# Binding a strand and its neighboring loops on a ParB domain

The surface covered by the binder centers on a short strand of the target, a ParB N-terminal domain-containing protein from Akkermansia. Aromatic and aliphatic side chains offer packing here, with positive charges around them. All structures and binding outcomes below come from computation rather than measurement.

Target sequence: MNKYAKAKLGEVPRSEMPQVGTCDAEESDDIPTGKLEFVSPDKLKKTQEKINKTKARGIANDWANAGKEPVLISRDNWILDGHHRVEAAKTLGKLVRVVRVDLPGRKALTKLQELEEEMDS

Starting minibinder, 94 residues: QEFSEKNYDIVADKIAEMLASVLKEMGFSKDLIVFLIKKFLKKKGILKDLKDLSDKTIEDVIDKNMDDIYNKLKENAEGGESKEEAEEEYKKEQ

In silico complex, binder last:
Amino acid sequence: MNKYAKAKLGEVPRSEMPQVGTCDAEESDDIPTGKLEFVSPDKLKKTQEKINKTKARGIANDWANAGKEPVLISRDNWILDGHHRVEAAKTLGKLVRVVRVDLPGRKALTKLQELEEEMDS
Amino acid sequence: QEFSEKNYDIVADKIAEMLASVLKEMGFSKDLIVFLIKKFLKKKGILKDLKDLSDKTIEDVIDKNMDDIYNKLKENAEGGESKEEAEEEYKKEQ
């Protein structure tokens, strides 16, 4: 059984987060991604335990370029990829561009971990 | 490819859908939101130069204008008098 699938959302160490972005998720037939939405960053819930504030400030300072890629979120608004873009958007008072995975946060995270393992094989 | 009133409807509907989660909390009806977005797009002439209505073309328009559209809708929602005036204008034009 994959230990990462049982980690409490909001407490997942950065090293255990799947390295799967929106583009990879959209290319997979196994990941039910929706269309582009814009949402308030205050409505999004972090899965990752800690956020690098220096990286988030860098994104905020270059928002036109660094903020372009949609954040990947679950059906119930858990951030699956893009924590620093969400933090940058909060700082700027801007909406976040998102693609929603139509799975609950725990299941979505597990599916992305499985996709990451497929990509590595 | 000639754009028409129907094309403004299509783009405004898509923008309203992309903003749906944010706008739900503002208490606007969907019809009023679409009306206000269309009014903004027409006033700025945003769709005059579009070649087509492909998803990529519409996303580019939205990316360039989303902040302005959202701020305009937010102004109408947060000014109670402004919201009432917008609703009255919508009803008159029906």
């Amino acid at each position: 059984m994959n230990k990462y699938a049982k980690a409490k959302l909001g407490e997942v160490p950065r090293s255990e987060m799947p390295q799967v972005g929106t583009c990879d998720a959209e290319e997979s037939d196994d990941i039910p991604t929706g269309k582009l939405e814009f949402v308030s960053p205050d409505k999004l819930k972090k899965t990752q335990e800690k956020i690098n504030k220096t990286k988030a400030r860098g994104i905020a300072n270059d928002w036109a370029n660094a903020g372009k890629e949609p954040v990947l979120i679950s059906r119930d608004n858990w951030i699956l990829d893009g924590h620093h873009r969400v933090e940058a958007a909060k700082t700027l008072g801007k909406l976040v561009r998102v693609v929603r995975v139509d799975l609950p946060g725990r299941k979505a995270l597990t599916k992305l971990q499985e996709l990451e393992e497929e990509m590595d094989s | 490819q000639e754009f028409s009133e129907k094309n403004y409807d299509i783009v405004a509907d898509k923008i309203a859908e992309m903003l749906a989660s944010v706008l739900k909390e503002m208490g606007f009806s969907k019809d009023l939101i679409v009306f206000l977005i269309k009014k903004f797009l027409k006033k700025k002439g945003i769709l005059k130069d579009l070649k087509d209505l492909s998803d990529k073309t519409i996303e580019d328009v939205i990316d360039k204008n989303m902040d302005d559209i959202y701020n305009k809708l937010k102004e109408n929602a947060e000014g109670g008098e402004s919201k009432e005036e917008a609703e009255e204008e919508y009803k008159k034009e029906q």

In binder helix 1, Met18 packs against the target's Phe38 and forms a backbone-to-backbone hydrogen bond with it. Binder Val22 rests on target Val39, and binder Glu25 pairs with target Lys43. In helix 3, binder Ile62 and Met66 also contact Phe38, while binder Tyr70 lies against target Leu95. Binder Asp63 and Asp67 form salt bridges with target Arg97 and Lys94, respectively.

Each mutant edits the template, meaning the best binder so far, and is compared with it.

## Helix 3 at target Arg97

The edit p.Asp63Phe ranks about level with the template, which is kept. Phenylalanine cannot reproduce the aspartate's salt bridge to target Arg97, and the mutant has no reliable pose. The contacts do not explain why the ranking holds.

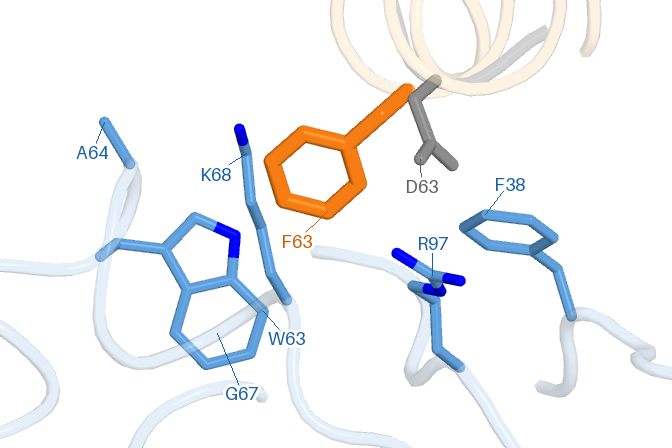
Binder p.Asp63Phe near target Phe38, Lys68 and Arg97, with the old side chain in gray, the new one in orange and target residues in blue. Each close-up shows one of several predicted models, with close polar atoms joined by dashes; the discussion ignores those that don't recur across predictions.

## Helix 1 along the target strand

With p.Val22Ser, the design is a far better predicted binder and becomes the template. Valine packed against target Val39, whereas serine hydrogen-bonds to the backbone of target Phe38. Binder Ser21 also gains hydrogen bonds to target Glu37 and Arg100, and binder Asp67 now packs against target Lys94. A small hydroxyl side chain probably suits this spot because it can satisfy an exposed backbone group while letting the helix sit close.

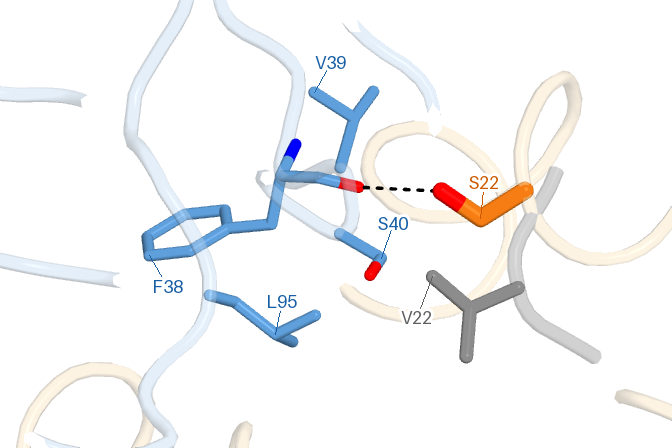
Binder p.Val22Ser beside target Phe38, Val39 and Ser40.

The pair p.Ala20Lys and p.Ser21Arg ranks better, and both edits are carried forward. Binder position 20 has no lasting target contact before or after. Arg21 trades serine's hydrogen bonds for packing on target Glu37 and Arg100 and a salt bridge to Glu37, while binder Met18 gains contact with target Leu36. These gains may outweigh repulsion from Arg100, although neither edit is tested alone.

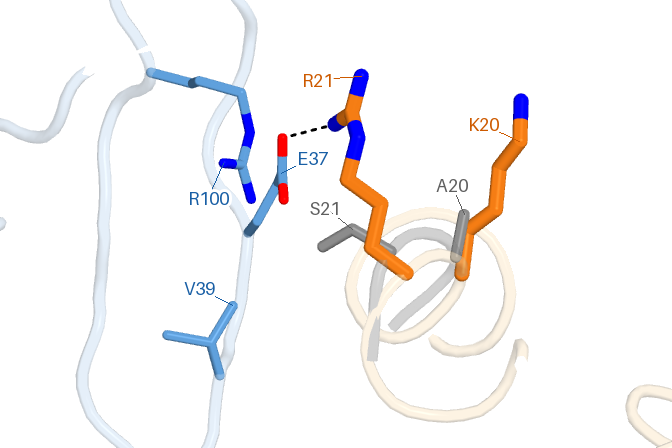
Binder p.Ser21Arg and p.Ala20Lys with target Glu37, Val39 and Arg100.

Combining p.Met18Gln, p.Leu19Ile, p.Arg21Glu and p.Glu25Ala gives a far poorer predicted binder, with no dependable pose. The edits make a packing side chain polar, reshape a leucine that grazes target Phe38 and Leu95, put a negative charge beside target Glu37, and remove the partner of target Lys43. Any of these could contribute.

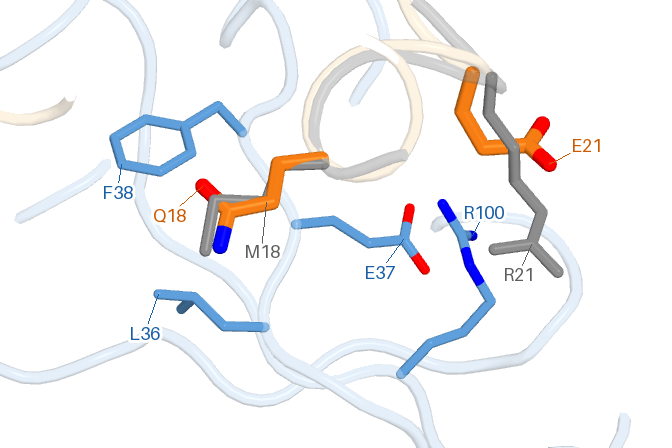
Binder p.Met18Gln and p.Arg21Glu with target Leu36, Glu37, Phe38 and Arg100.

## Both helices around target Phe38

The mutant with p.Arg21Lys, p.Met66Asn, p.Asp67Asn and p.Tyr70Ala ranks worse, and its pose shifts. Binder Lys21 loses the bridge to target Glu37 but stays near the like charge of target Arg100. Binder Asn66 leaves target Phe38 for target Lys94 and Leu95, which binder Ala70 also touches. Asn67 replaces the salt bridge to Lys94 with a hydrogen bond. New contacts, including a bridge from binder Glu59 to target Arg97, apparently fail to compensate.

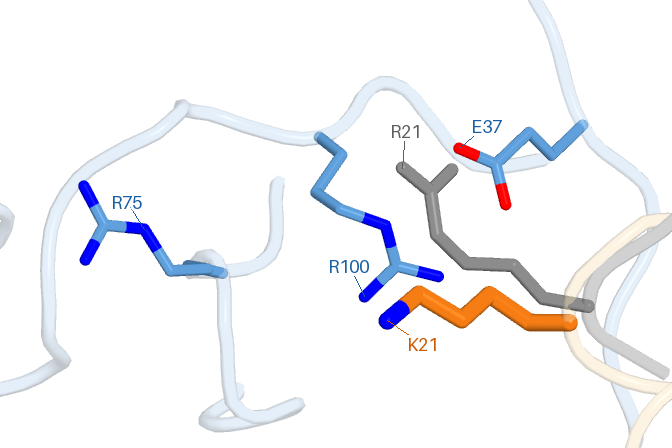
Binder p.Arg21Lys with target Glu37, Arg75 and Arg100.

Together, p.Ser22Leu, p.Lys51Asp, p.Ile58Val and p.Met66Leu are predicted to bind far worse, and the binder cannot be placed with confidence. Leu22 lacks the hydroxyl that bonded to the target's Phe38 backbone, and Leu66 puts a branched side chain where flexible methionine met Phe38. Binder positions 51 and 58 had no stable target contact, so the other edits are likelier causes.

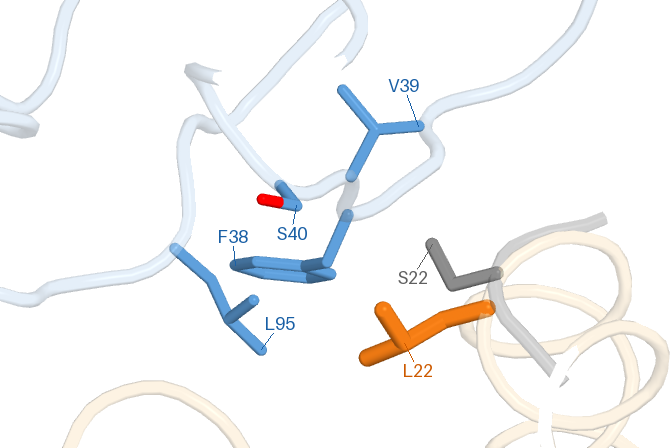
Binder p.Ser22Leu beside target Phe38, Val39 and Ser40.

## The binder's N-terminus and helix 1

The edits p.Glu2Asn and p.Met26Tyr are predicted to be helpful and enter the template. One removes a charge from the binder's opening loop, and the other adds an aromatic ring to helix 1. Neither position consistently touches the target before or after, so the contacts leave the gain unexplained.

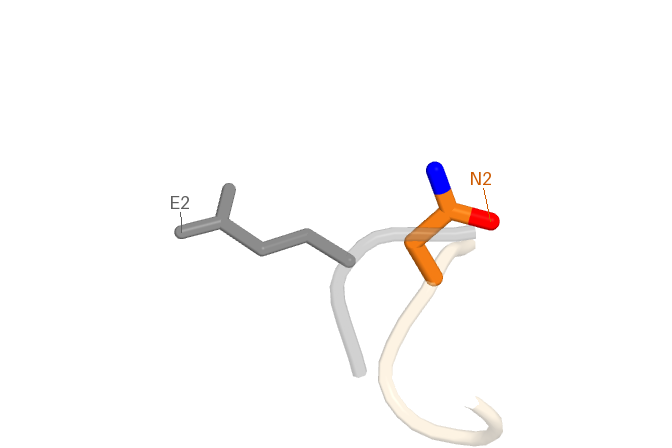
Binder p.Glu2Asn, with no target residue close enough to draw.

## Helix 3 and the target's Lys94 loop

A mutant carrying p.Glu59Asp and p.Asp67His ranks far worse. Binder Asp67 had packed against target Lys94, formed a salt bridge with it and hydrogen-bonded to the backbone of target Leu95. Histidine makes only a hydrogen bond to the backbone of target Gly93. Binder position 59 has no steady contact in either design, so losing the carboxylate at 67 is the likelier cause.

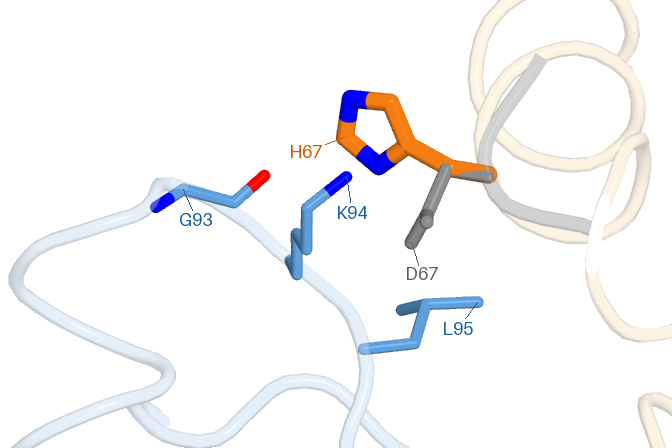
Binder p.Asp67His beside target Gly93, Lys94 and Leu95.

Further along helix 3, p.Asn76Ile is predicted to be harmless but no help, and is not kept. Neither side chain engages the target. Binder Met18 loses its contact with target Leu36, suggesting that this contact is dispensable.

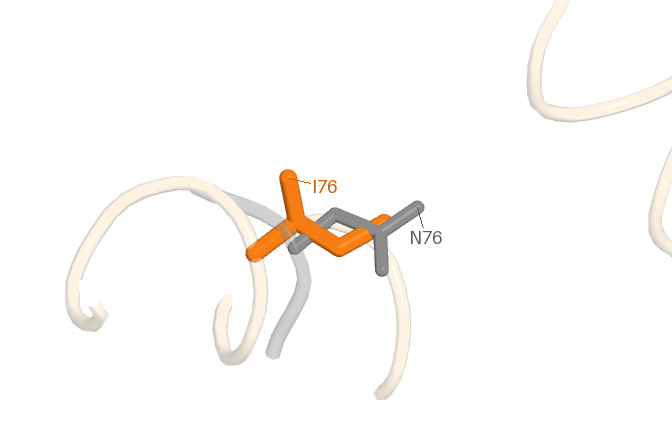
Binder p.Asn76Ile, with no target residue within drawing range.

## The binder's periphery and its Phe38 contacts

With p.Asp52Glu and p.Glu93Ala, the ranking is essentially unchanged and the template stays. Lengthening an acidic side chain in a binder loop and removing one from helix 4 neither makes nor breaks a lasting target contact.

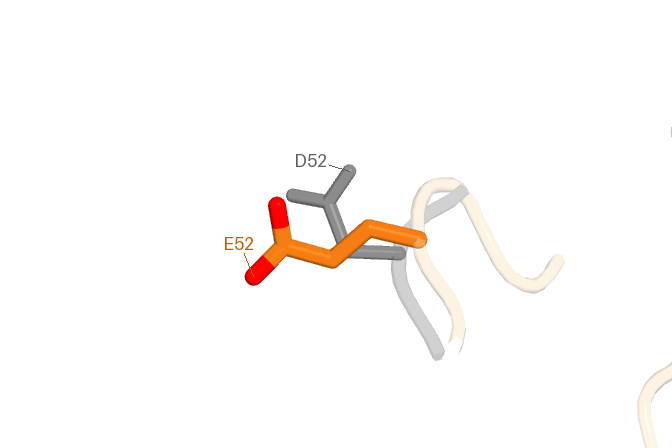
Binder p.Asp52Glu, with no target residue nearby to show.

The combination of p.Leu19Arg and p.Met66Leu is a far poorer predicted binder and yields no trustworthy pose. Binder Leu19 only brushed target Phe38 and Leu95, but arginine brings a charge to that nonpolar patch. Leu66 may also fit Phe38 less well than methionine does. The two effects cannot be separated.

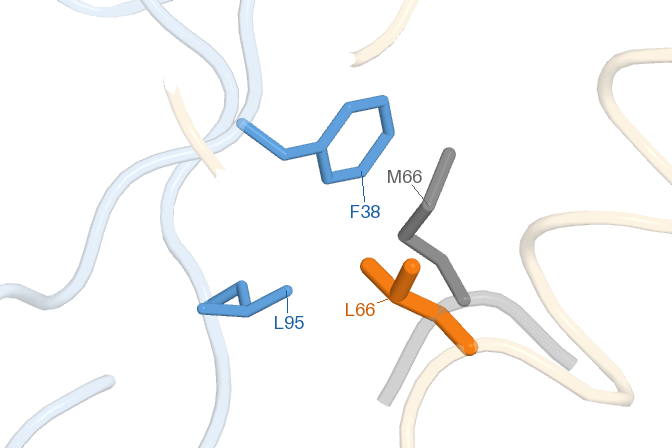
Binder p.Met66Leu, laid onto the template's pose, with target Phe38 and Leu95.

The edits p.Asn2Glu and p.Met18Leu rank about the same as the template and are left out. Binder position 2 remains out of contact. Leu18 preserves methionine's packing on target Leu36 and Phe38, along with the backbone hydrogen bond to Phe38. Either nonpolar side chain seems to serve.

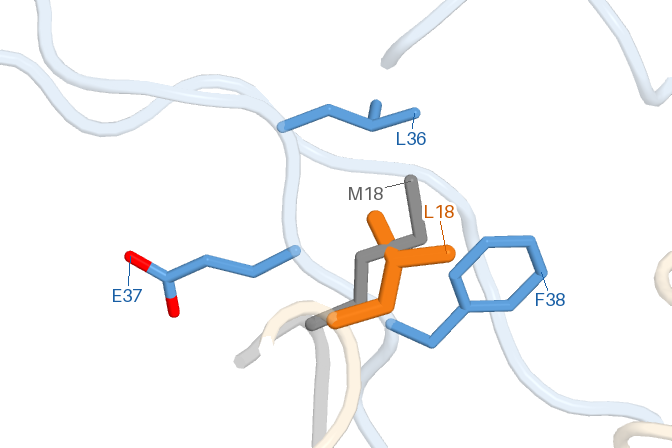
Binder p.Met18Leu against target Leu36, Glu37 and Phe38.

## Helix 3 and the binder's loops

The set p.Phe28Tyr, p.Thr57Ser, p.Asn76Ile and p.Gly79Asn is predicted to bind better and becomes the template. None of these positions holds a target contact before or after, so the interface offers no explanation. Ile76 made no difference alone, which points to the other edits or to the combination.

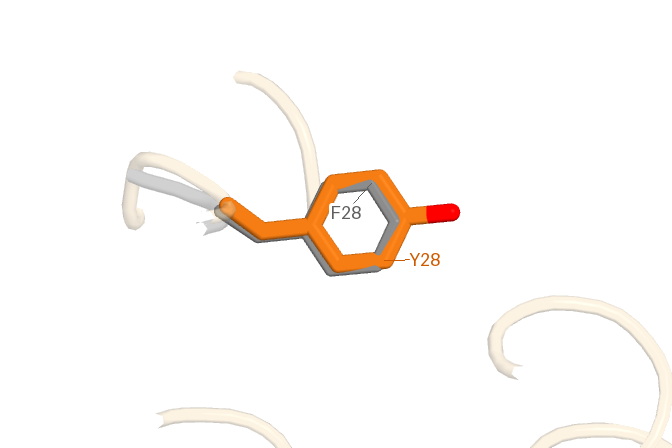
Binder p.Phe28Tyr, with no target residue close enough to appear.

Pairing p.Ala77Asp with p.Glu93Ala is predicted to be harmful. Both binder positions lack stable target contacts in either form. Since Ala93 appeared earlier in a neutral mutant, suspicion falls on Asp77. Aspartate favors helices less than alanine does and might unsettle helix 3.

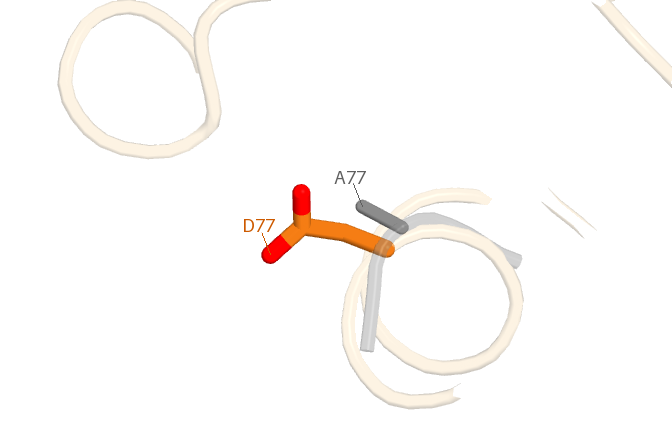
Binder p.Ala77Asp, with no target residue near enough to draw.

## The binder face over target Phe38 and Leu95

The mutant with p.Leu19Tyr and p.Ser22Pro ranks far worse and has no convincing pose. Tyrosine adds bulk where binder Leu19 lightly touched target Phe38 and Leu95. Proline removes serine's hydrogen bond to the Phe38 backbone and may distort helix 1.

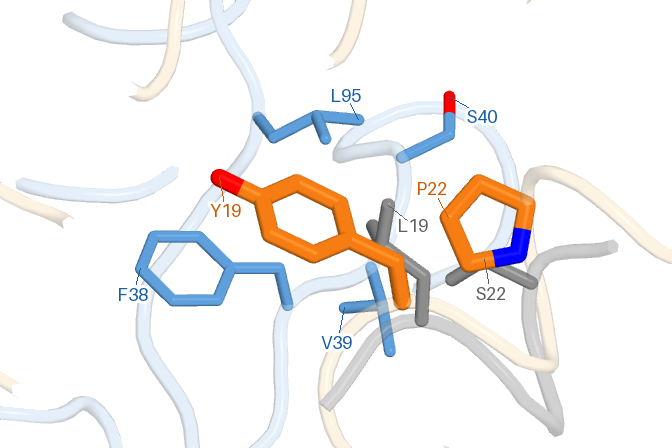
Binder p.Ser22Pro and p.Leu19Tyr with target Phe38, Val39, Ser40 and Leu95.

With p.Leu19Ile, p.Ile62Glu, p.Asp63Ser and p.Met66Gln, the design is predicted to bind far worse, and no pose is well supported. Binder positions 62 and 66, which packed on target Phe38, turn polar, while position 19 changes shape beside them. Ser63 lacks the charge that bridged to target Lys68 and Arg97. Losing the nonpolar cover over Phe38 is a plausible cause, though no edit is isolated.

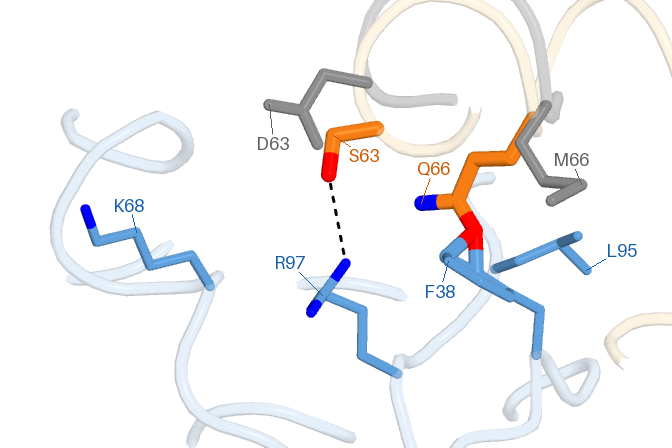
Binder p.Asp63Ser and p.Met66Gln with target Phe38, Lys68, Leu95 and Arg97.

## What this surface asks of a binder

The best design is the template that gained Tyr28, Ser57, Ile76 and Asn79. It also keeps Asn2, Lys20, Arg21, Ser22 and Tyr26. It ranks far better than the start, and its predicted interface is confident.

Its sequence: QNFSEKNYDIVADKIAEMLKRSLKEYGYSKDLIVFLIKKFLKKKGILKDLKDLSDKSIEDVIDKNMDDIYNKLKEIAENGESKEEAEEEYKKEQ

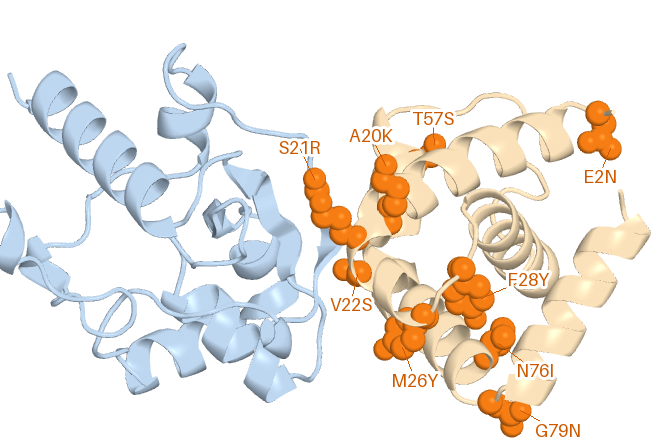
The final complex, with the target in pale blue, the binder in pale orange and side chains that differ from the start as orange spheres.

The predictions favor nonpolar side chains around target Phe38: methionine or leucine at binder position 18, with Ile62 and Met66, and Tyr70 against target Leu95. They favor serine at binder position 22 for bonding to the strand's backbone, the clearest gain from a single edit, and arginine at 21 facing target Glu37.

Around this center, the favored design pairs acids with the target's lysines and arginine. Binder Glu25 meets Lys43, Asp63 meets Lys68 and Arg97, and Asp67 meets Lys94, with the evidence strongest for Asp67.

The predictions argue against leucine or proline at binder position 22, polar replacements over target Phe38, and loss of the charge at 67. They also suggest keeping binder Leu19 and Met66, since every mutant that changes either ranks worse, although always in company with other edits.